Target, a DUF1344 domain-containing protein from Verrucomicrobiae (possibly a single domain of it): MKKTITILSALALSAGLSYAGCGKVDTTSGKITSYDAEKKIIVVEAEGGAKTTLTITPTSKYAGKDGKDVKIEDLQGKTVKVDSEHKKVTSVKEA

Starting antibody Fv, numbered sequentially along each chain: VH: EVKLVESGGDLVKPGGSLKLSCAASGFTISSYAMSWVRQTPDKRLEWVATINLGDGSTYYPDSVKGRFTISRDNAKNTLYLQIDSLKSEDTAIYFCARDSVGLGMDYWGQGTSVTVSS VL: DIVMTQSPATLSVTPGDRVSLSCRASQTVSKFLHWYQQKSHESPRLLIKFASDLESGIPSRFSGSGSGSDFTLSINSVEPEDVGVYYCQNDYKYPYTFGGGTKLEIK

Co-folded model of the target and the binder:
Amino acid sequence: MKKTITILSALALSAGLSYAGCGKVDTTSGKITSYDAEKKIIVVEAEGGAKTTLTITPTSKYAGKDGKDVKIEDLQGKTVKVDSEHKKVTSVKEA
Amino acid sequence: EVKLVESGGDLVKPGGSLKLSCAASGFTISSYAMSWVRQTPDKRLEWVATINLGDGSTYYPDSVKGRFTISRDNAKNTLYLQIDSLKSEDTAIYFCARDSVGLGMDYWGQGTSVTVSS
Amino acid sequence: DIVMTQSPATLSVTPGDRVSLSCRASQTVSKFLHWYQQKSHESPRLLIKFASDLESGIPSRFSGSGSGSDFTLSINSVEPEDVGVYYCQNDYKYPYTFGGGTKLEIK
Repeated sequence: MKKTITILSALALSAGLSYAGCGKVDTTSGKITSYDAEKKIIVVEAEGGAKTTLTITPTSKYAGKDGKDVKIEDLQGKTVKVDSEHKKVTSVKEA
Repeated sequence: EVKLVESGGDLVKPGGSLKLSCAASGFTISSYAMSWVRQTPDKRLEWVATINLGDGSTYYPDSVKGRFTISRDNAKNTLYLQIDSLKSEDTAIYFCARDSVGLGMDYWGQGTSVTVSS
Repeated sequence: DIVMTQSPATLSVTPGDRVSLSCRASQTVSKFLHWYQQKSHESPRLLIKFASDLESGIPSRFSGSGSGSDFTLSINSVEPEDVGVYYCQNDYKYPYTFGGGTKLEIK
């Protein structure tokens, strides 16, 4: 029996540790009701009124309806789709 | 300096109507959600209306829905609350507030007093 | 509707005391819980937003904690100017609701 299976079974199952929480993309849809620039938080309100917060980062990207780059301030009050990983925003697009 | 000044409170009889105003200065009213909150004589606070930024969607609790209408005039930088079919339960001090929905109401006016009495 | 319950109704303290005010929600509001102070003859003033974030210009003796349904406002050393009524408010979802308030007074 090849030790490569043992490496795969022991070290490949430890690869589950390398996947814990990484690479999971969540999509949040709703209206941006507020933005706190100091805390780097946007509040997104779902259609039923329930709210969540997401943290923006220096690498977060923002696009208007036409797909062109905009500032997060331009998206306040707009309906958006937000992609995030671990509640950190990767992109925001106006719907 | 952000400032909100309410006016239009009065003594009215049950079934009457009033239009309250809230003049805003130091910020553009269309750039924020705006809310009305009333304080009844027992000092309890009750949210009564919000108008959101963007599409201007309006929201009310069931206690005032159909009787109260929030609106704004962006050219005058002024928020309004039309209150119709007034009841004695509507007796309160009415505050307008700038609302960062989800993050609290950061500026409040001084309030305007509404008394509904026969 | 989410019912906000504050306790105690009245809190009588001596300046310098450490105090805690309780706010409980009838269902989760996540961290969408804000604290306001209202002094006599004044409008409410935002103290703490989003459960724990101190509003700009508010003294550091005020702090907030909690998440979900149980929240606390703390004043680590009460000063005479802190006399007033403290309200918690949820805006997690409509309708937004306030607690009944806690009156803070000096003995």

The site spanned target strands bearing K31, T33 to D36, V43 and A50 to T53, with loop residues including K39. Heavy-chain CDR-H3 hydrogen-bonded to target T33 and S34, while light-chain CDR-L3 engaged target K51. No design was made or assayed; all structures and outcomes were computed.

In the first step, heavy-chain N52G/L103T appeared to compromise predicted binding. Heavy-chain N52 had only grazed target K31 and E45, whereas L103 had packed against target S34 and V43. The variant could not be placed reliably. Lost hydrophobic packing was plausible, but neither edit was tested alone.

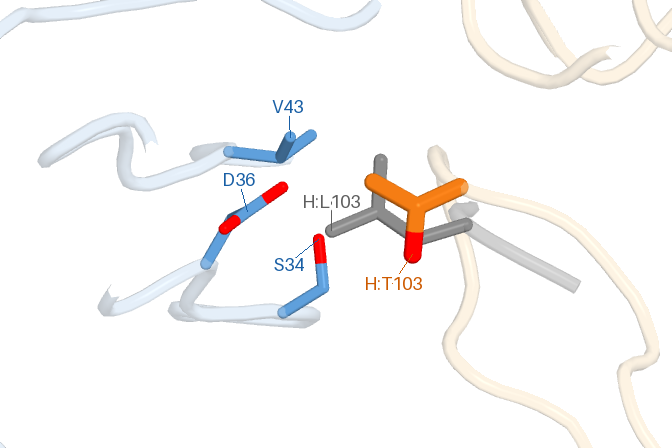
Heavy-chain L103T near target S34, D36 and V43, with the old side chain gray, the new orange and target residues blue. Dashes in these pictures mark polar contacts in a single prediction; the description keeps to bonds found in a majority of the models.

Light-chain K31D, in CDR-L1, was predicted to stabilize the complex and was carried forward. Neither residue made a steady contact, although swapping positive charge for negative may have suited the lysine-rich site from a distance.

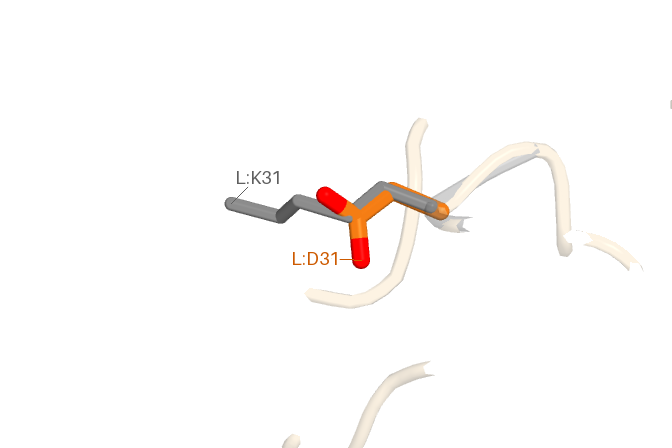
Light-chain K31D, with no target residue close enough to draw.

Introducing light-chain F50D/Y92W sharply reduced the expected affinity. Light-chain F50 had rested on target T53, and Y92 had packed on target A50 and hydrogen-bonded to K51. With no dependable pose, a buried carboxylate and an oversized indole both remained possible causes.

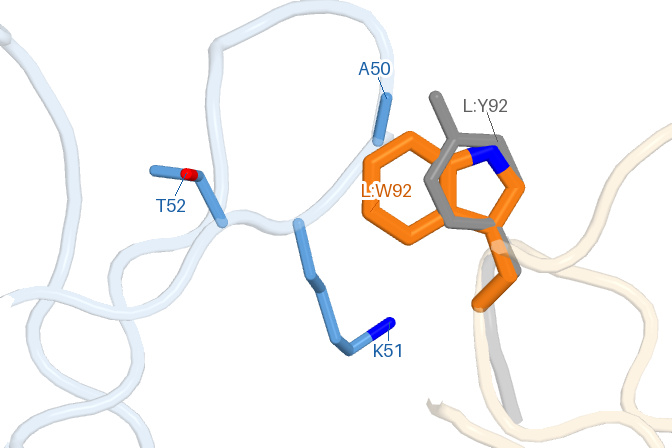
Light-chain Y92W overlaid on the parent's pose, with target A50, K51 and T52.

Heavy-chain V101Y was predicted to bind far worse. This CDR-H3 valine had formed backbone hydrogen bonds with target T33 and S34 while packing against T33 and K51. The variant's placement was uncertain, but tyrosine may have been too bulky so near the strand.

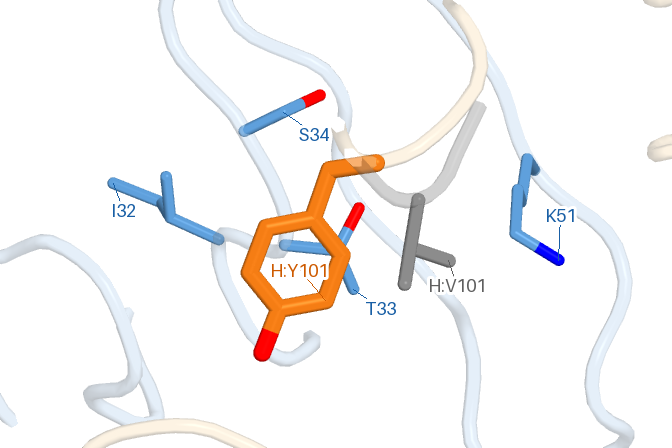
Heavy-chain V101Y overlaid on the parent's pose, with target I32, T33, S34 and K51.

In the calculations, light-chain D53E appeared to weaken binding. The CDR-L2 aspartate had lain against target K39, and glutamate gave no trustworthy pose. Since charge was preserved, the extra length was the likelier problem.

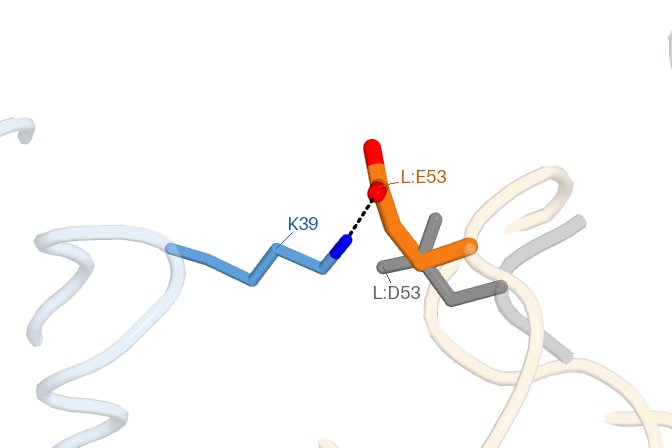
Light-chain D53E beside target K39.

Heavy-chain L53F destabilized the modelled complex. The CDR-H2 leucine had packed against target Q76 and G77. A rigid ring might have fitted there less well, though the variant's position was too uncertain to tell.

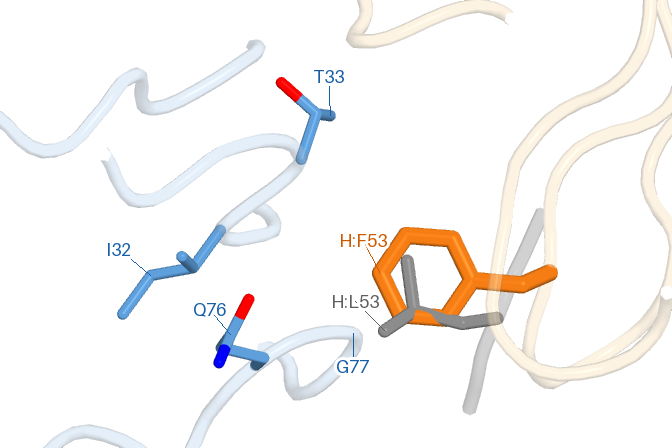
Heavy-chain L53F with target I32, T33, Q76 and G77.

With light-chain F50L, predicted affinity improved, and this design became the parent. Both CDR-L2 side chains packed on target T53, so the contacts did not explain the gain. Leucine perhaps fitted the β-branched threonine more comfortably.

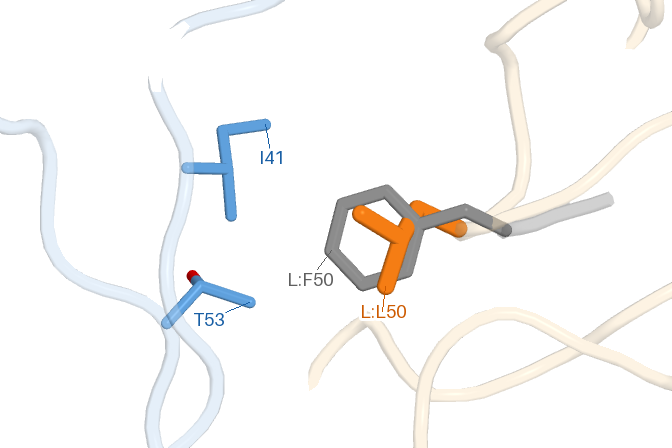
Light-chain F50L with target I41 and T53.

Heavy-chain V101Y, tried on the new parent, again bound far worse in the prediction. Tyrosine kept valine's contacts and added packing and a hydrogen bond with target E45. Heavy-chain S100 gained a hydrogen bond to target S34, and light-chain D91 a salt bridge to target K51. However, light-chain Y92 lost a hydrogen bond to target K51, and light-chain K93 left target G49, suggesting that the ring disturbed CDR-L3.

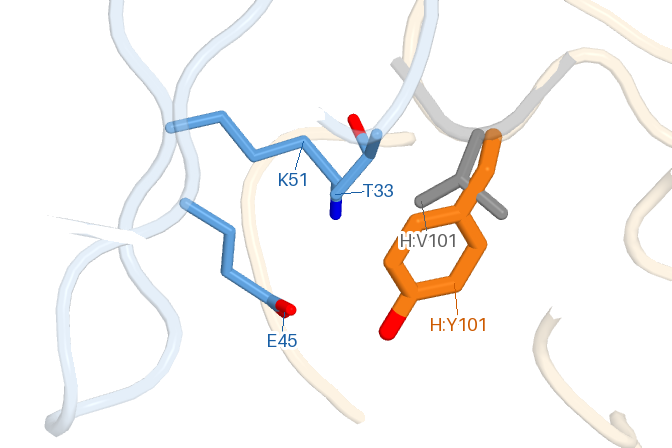
Heavy-chain V101Y with target T33, E45 and K51.

Light-chain F32I appeared to boost computed binding and was retained. The CDR-L1 phenylalanine had covered target V43 and K51 to T53, whereas isoleucine met only K51 and T53. Light-chain Y96 gained packing on target K51, while light-chain D53 and K93 lost theirs on target K39 and G49. A smaller side chain may have let the surfaces settle together better.

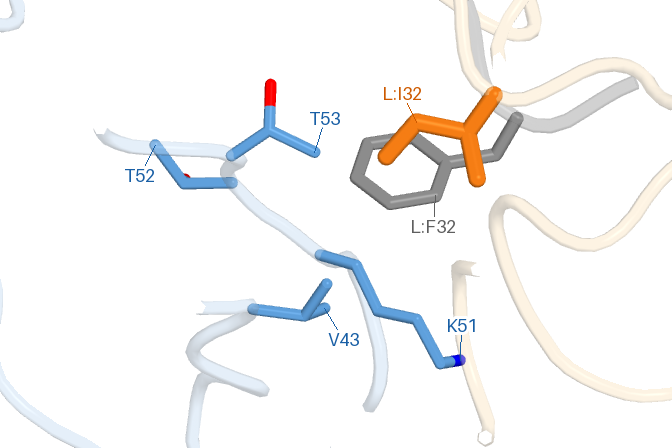
Light-chain F32I with target V43, K51, T52 and T53.

The reversion light-chain L50F strongly destabilized the predicted complex. Both residues packed against target I41 and T53, and heavy-chain S57 even gained a hydrogen bond to target K31. The contacts offered no cause, but leucine had now prevailed in two backgrounds, consistent with a poor fit for the ring.

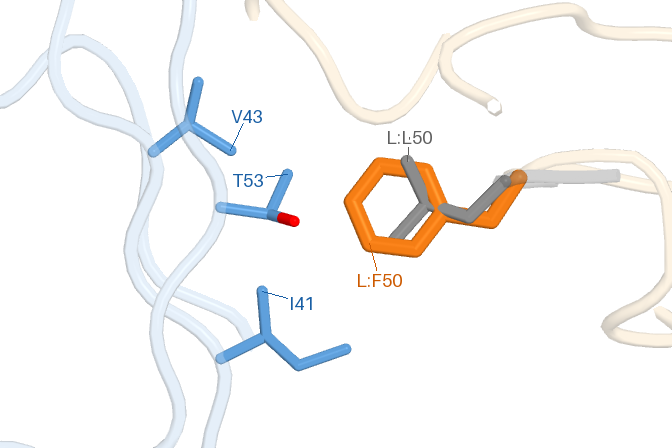
Light-chain L50F with target I41, V43 and T53.

Introduced together into CDR-L3, light-chain Y94R/Y96L raised the expected affinity and gave the next parent. Light-chain Y94 had hardly reached target E45; arginine formed a salt bridge with it, despite approaching the positive target K51. Leucine gave up light-chain Y96's hydrogen bond and most of its packing with target K51, which now formed a salt bridge with light-chain D91. Light-chain D53 also regained target K39. Better charge pairing probably helped, though neither edit could be credited alone.

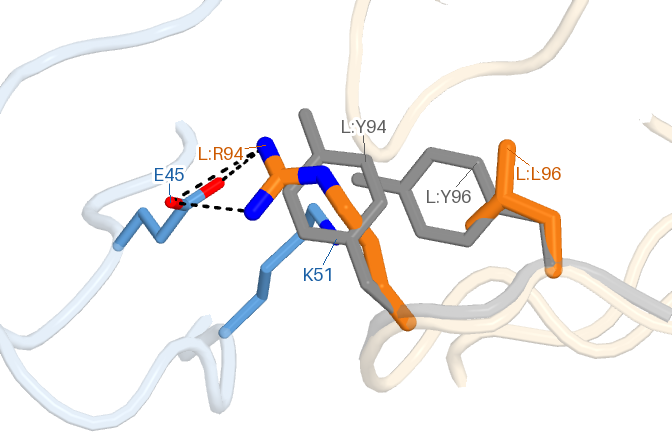
Light-chain Y94R/Y96L with target E45 and K51.

Heavy-chain G102T was predicted to be far worse. The CDR-H3 glycine had just brushed target V43 and K51, and threonine packed on both. Yet neighboring heavy-chain V101 lost its backbone hydrogen bonds to target T33 and S34 and its packing on T33, while light-chain K49 neared the like-charged target K39. The added side chain apparently displaced the loop.

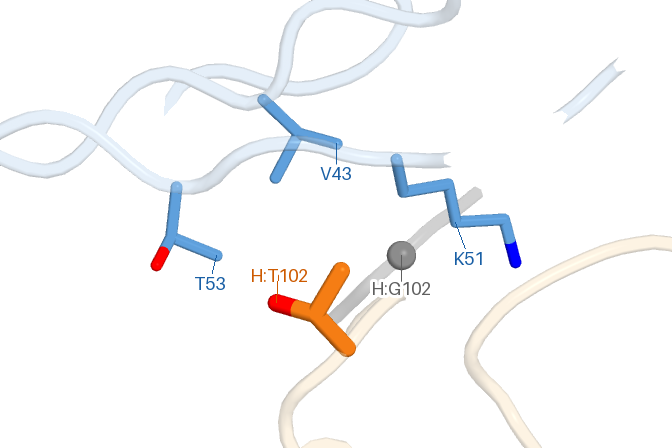
Heavy-chain G102T with target V43, K51 and T53.

Heavy-chain G102S appeared to compromise modelled binding severely. Serine merely grazed target K51, and heavy-chain V101 lost its hydrogen bond to target T33 and its packing on K51. Light-chain R94 no longer crowded target K51, evidently without compensating. Both replacements suggested that the loop needed glycine's small size or backbone freedom.

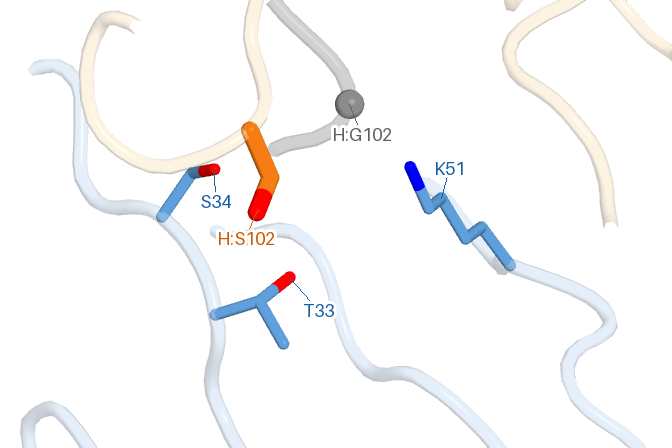
Heavy-chain G102S with target T33, S34 and K51, the parent overlaid on the variant's pose.

Light-chain I32L left predicted stability essentially unchanged, and the parent was kept. Leucine packed on target K51 and T53 as isoleucine had, and light-chain D31 gained a hydrogen bond to target T53. Either aliphatic isomer seemed to suit this surface.

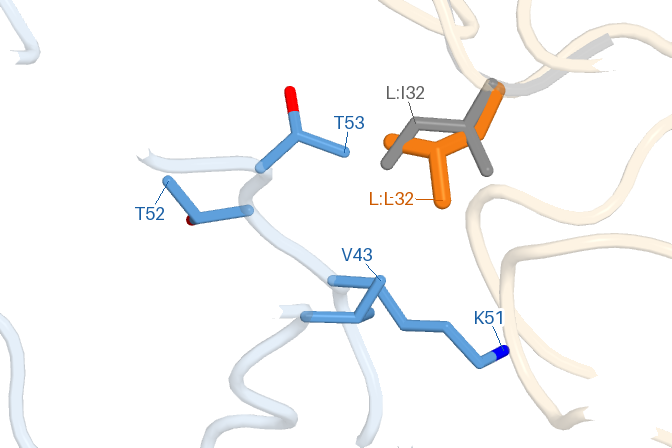
Light-chain I32L with target V43, K51, T52 and T53.

With the framework edit light-chain K49L, computed affinity was roughly conserved, so the parent stood. A salt bridge to target D36 gave way to packing on target K39, which light-chain D53 ceased to touch. The bridge therefore seemed replaceable.

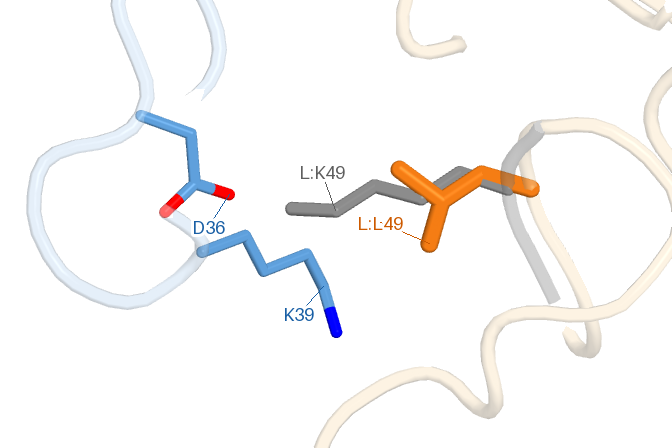
Light-chain K49L with target D36 and K39.

The best design carried light-chain K31D/F32I/F50L/Y94R/Y96L and an unchanged heavy chain. It had a confidently modelled interface and was predicted to bind far better than the start.

Final sequence: VH: EVKLVESGGDLVKPGGSLKLSCAASGFTISSYAMSWVRQTPDKRLEWVATINLGDGSTYYPDSVKGRFTISRDNAKNTLYLQIDSLKSEDTAIYFCARDSVGLGMDYWGQGTSVTVSS VL: DIVMTQSPATLSVTPGDRVSLSCRASQTVSDILHWYQQKSHESPRLLIKLASDLESGIPSRFSGSGSGSDFTLSINSVEPEDVGVYYCQNDYKRPLTFGGGTKLEIK

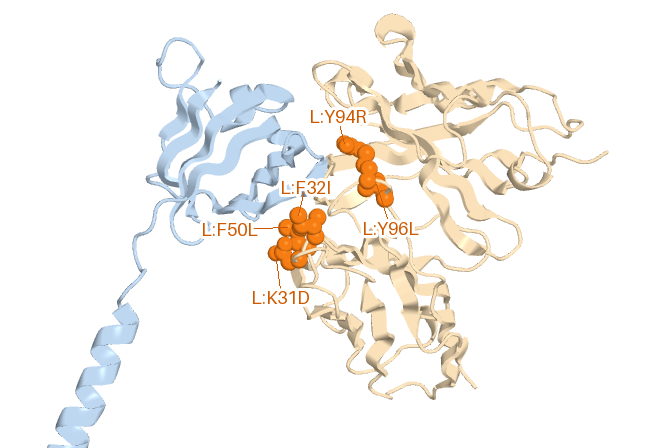
The final complex, with the target pale blue, the binder pale orange and altered side chains as orange spheres.

Overall, the predictions favored a compact CDR-H3, with heavy-chain V101 bonded through its backbone to target T33 and S34, glycine at 102, and L103 against target S34, D36 and V43. In the light chain they favored aliphatic side chains: isoleucine or leucine at 32 for target K51 and T53, and leucine at 50 for target I41 and T53. Light-chain D91 and Y92 held target K51, and heavy-chain D55 paired with target K31, although none was varied alone. Light-chain aspartates at 31 and 53 were preferred, as was R94, facing target E45, in combination with L96. The changes to avoid were aromatic rings at heavy-chain 53 and 101 or light-chain 32 and 50, and even small side chains at heavy-chain 102, where preserving the loop's hydrogen bonds seemed to matter more than adding contacts.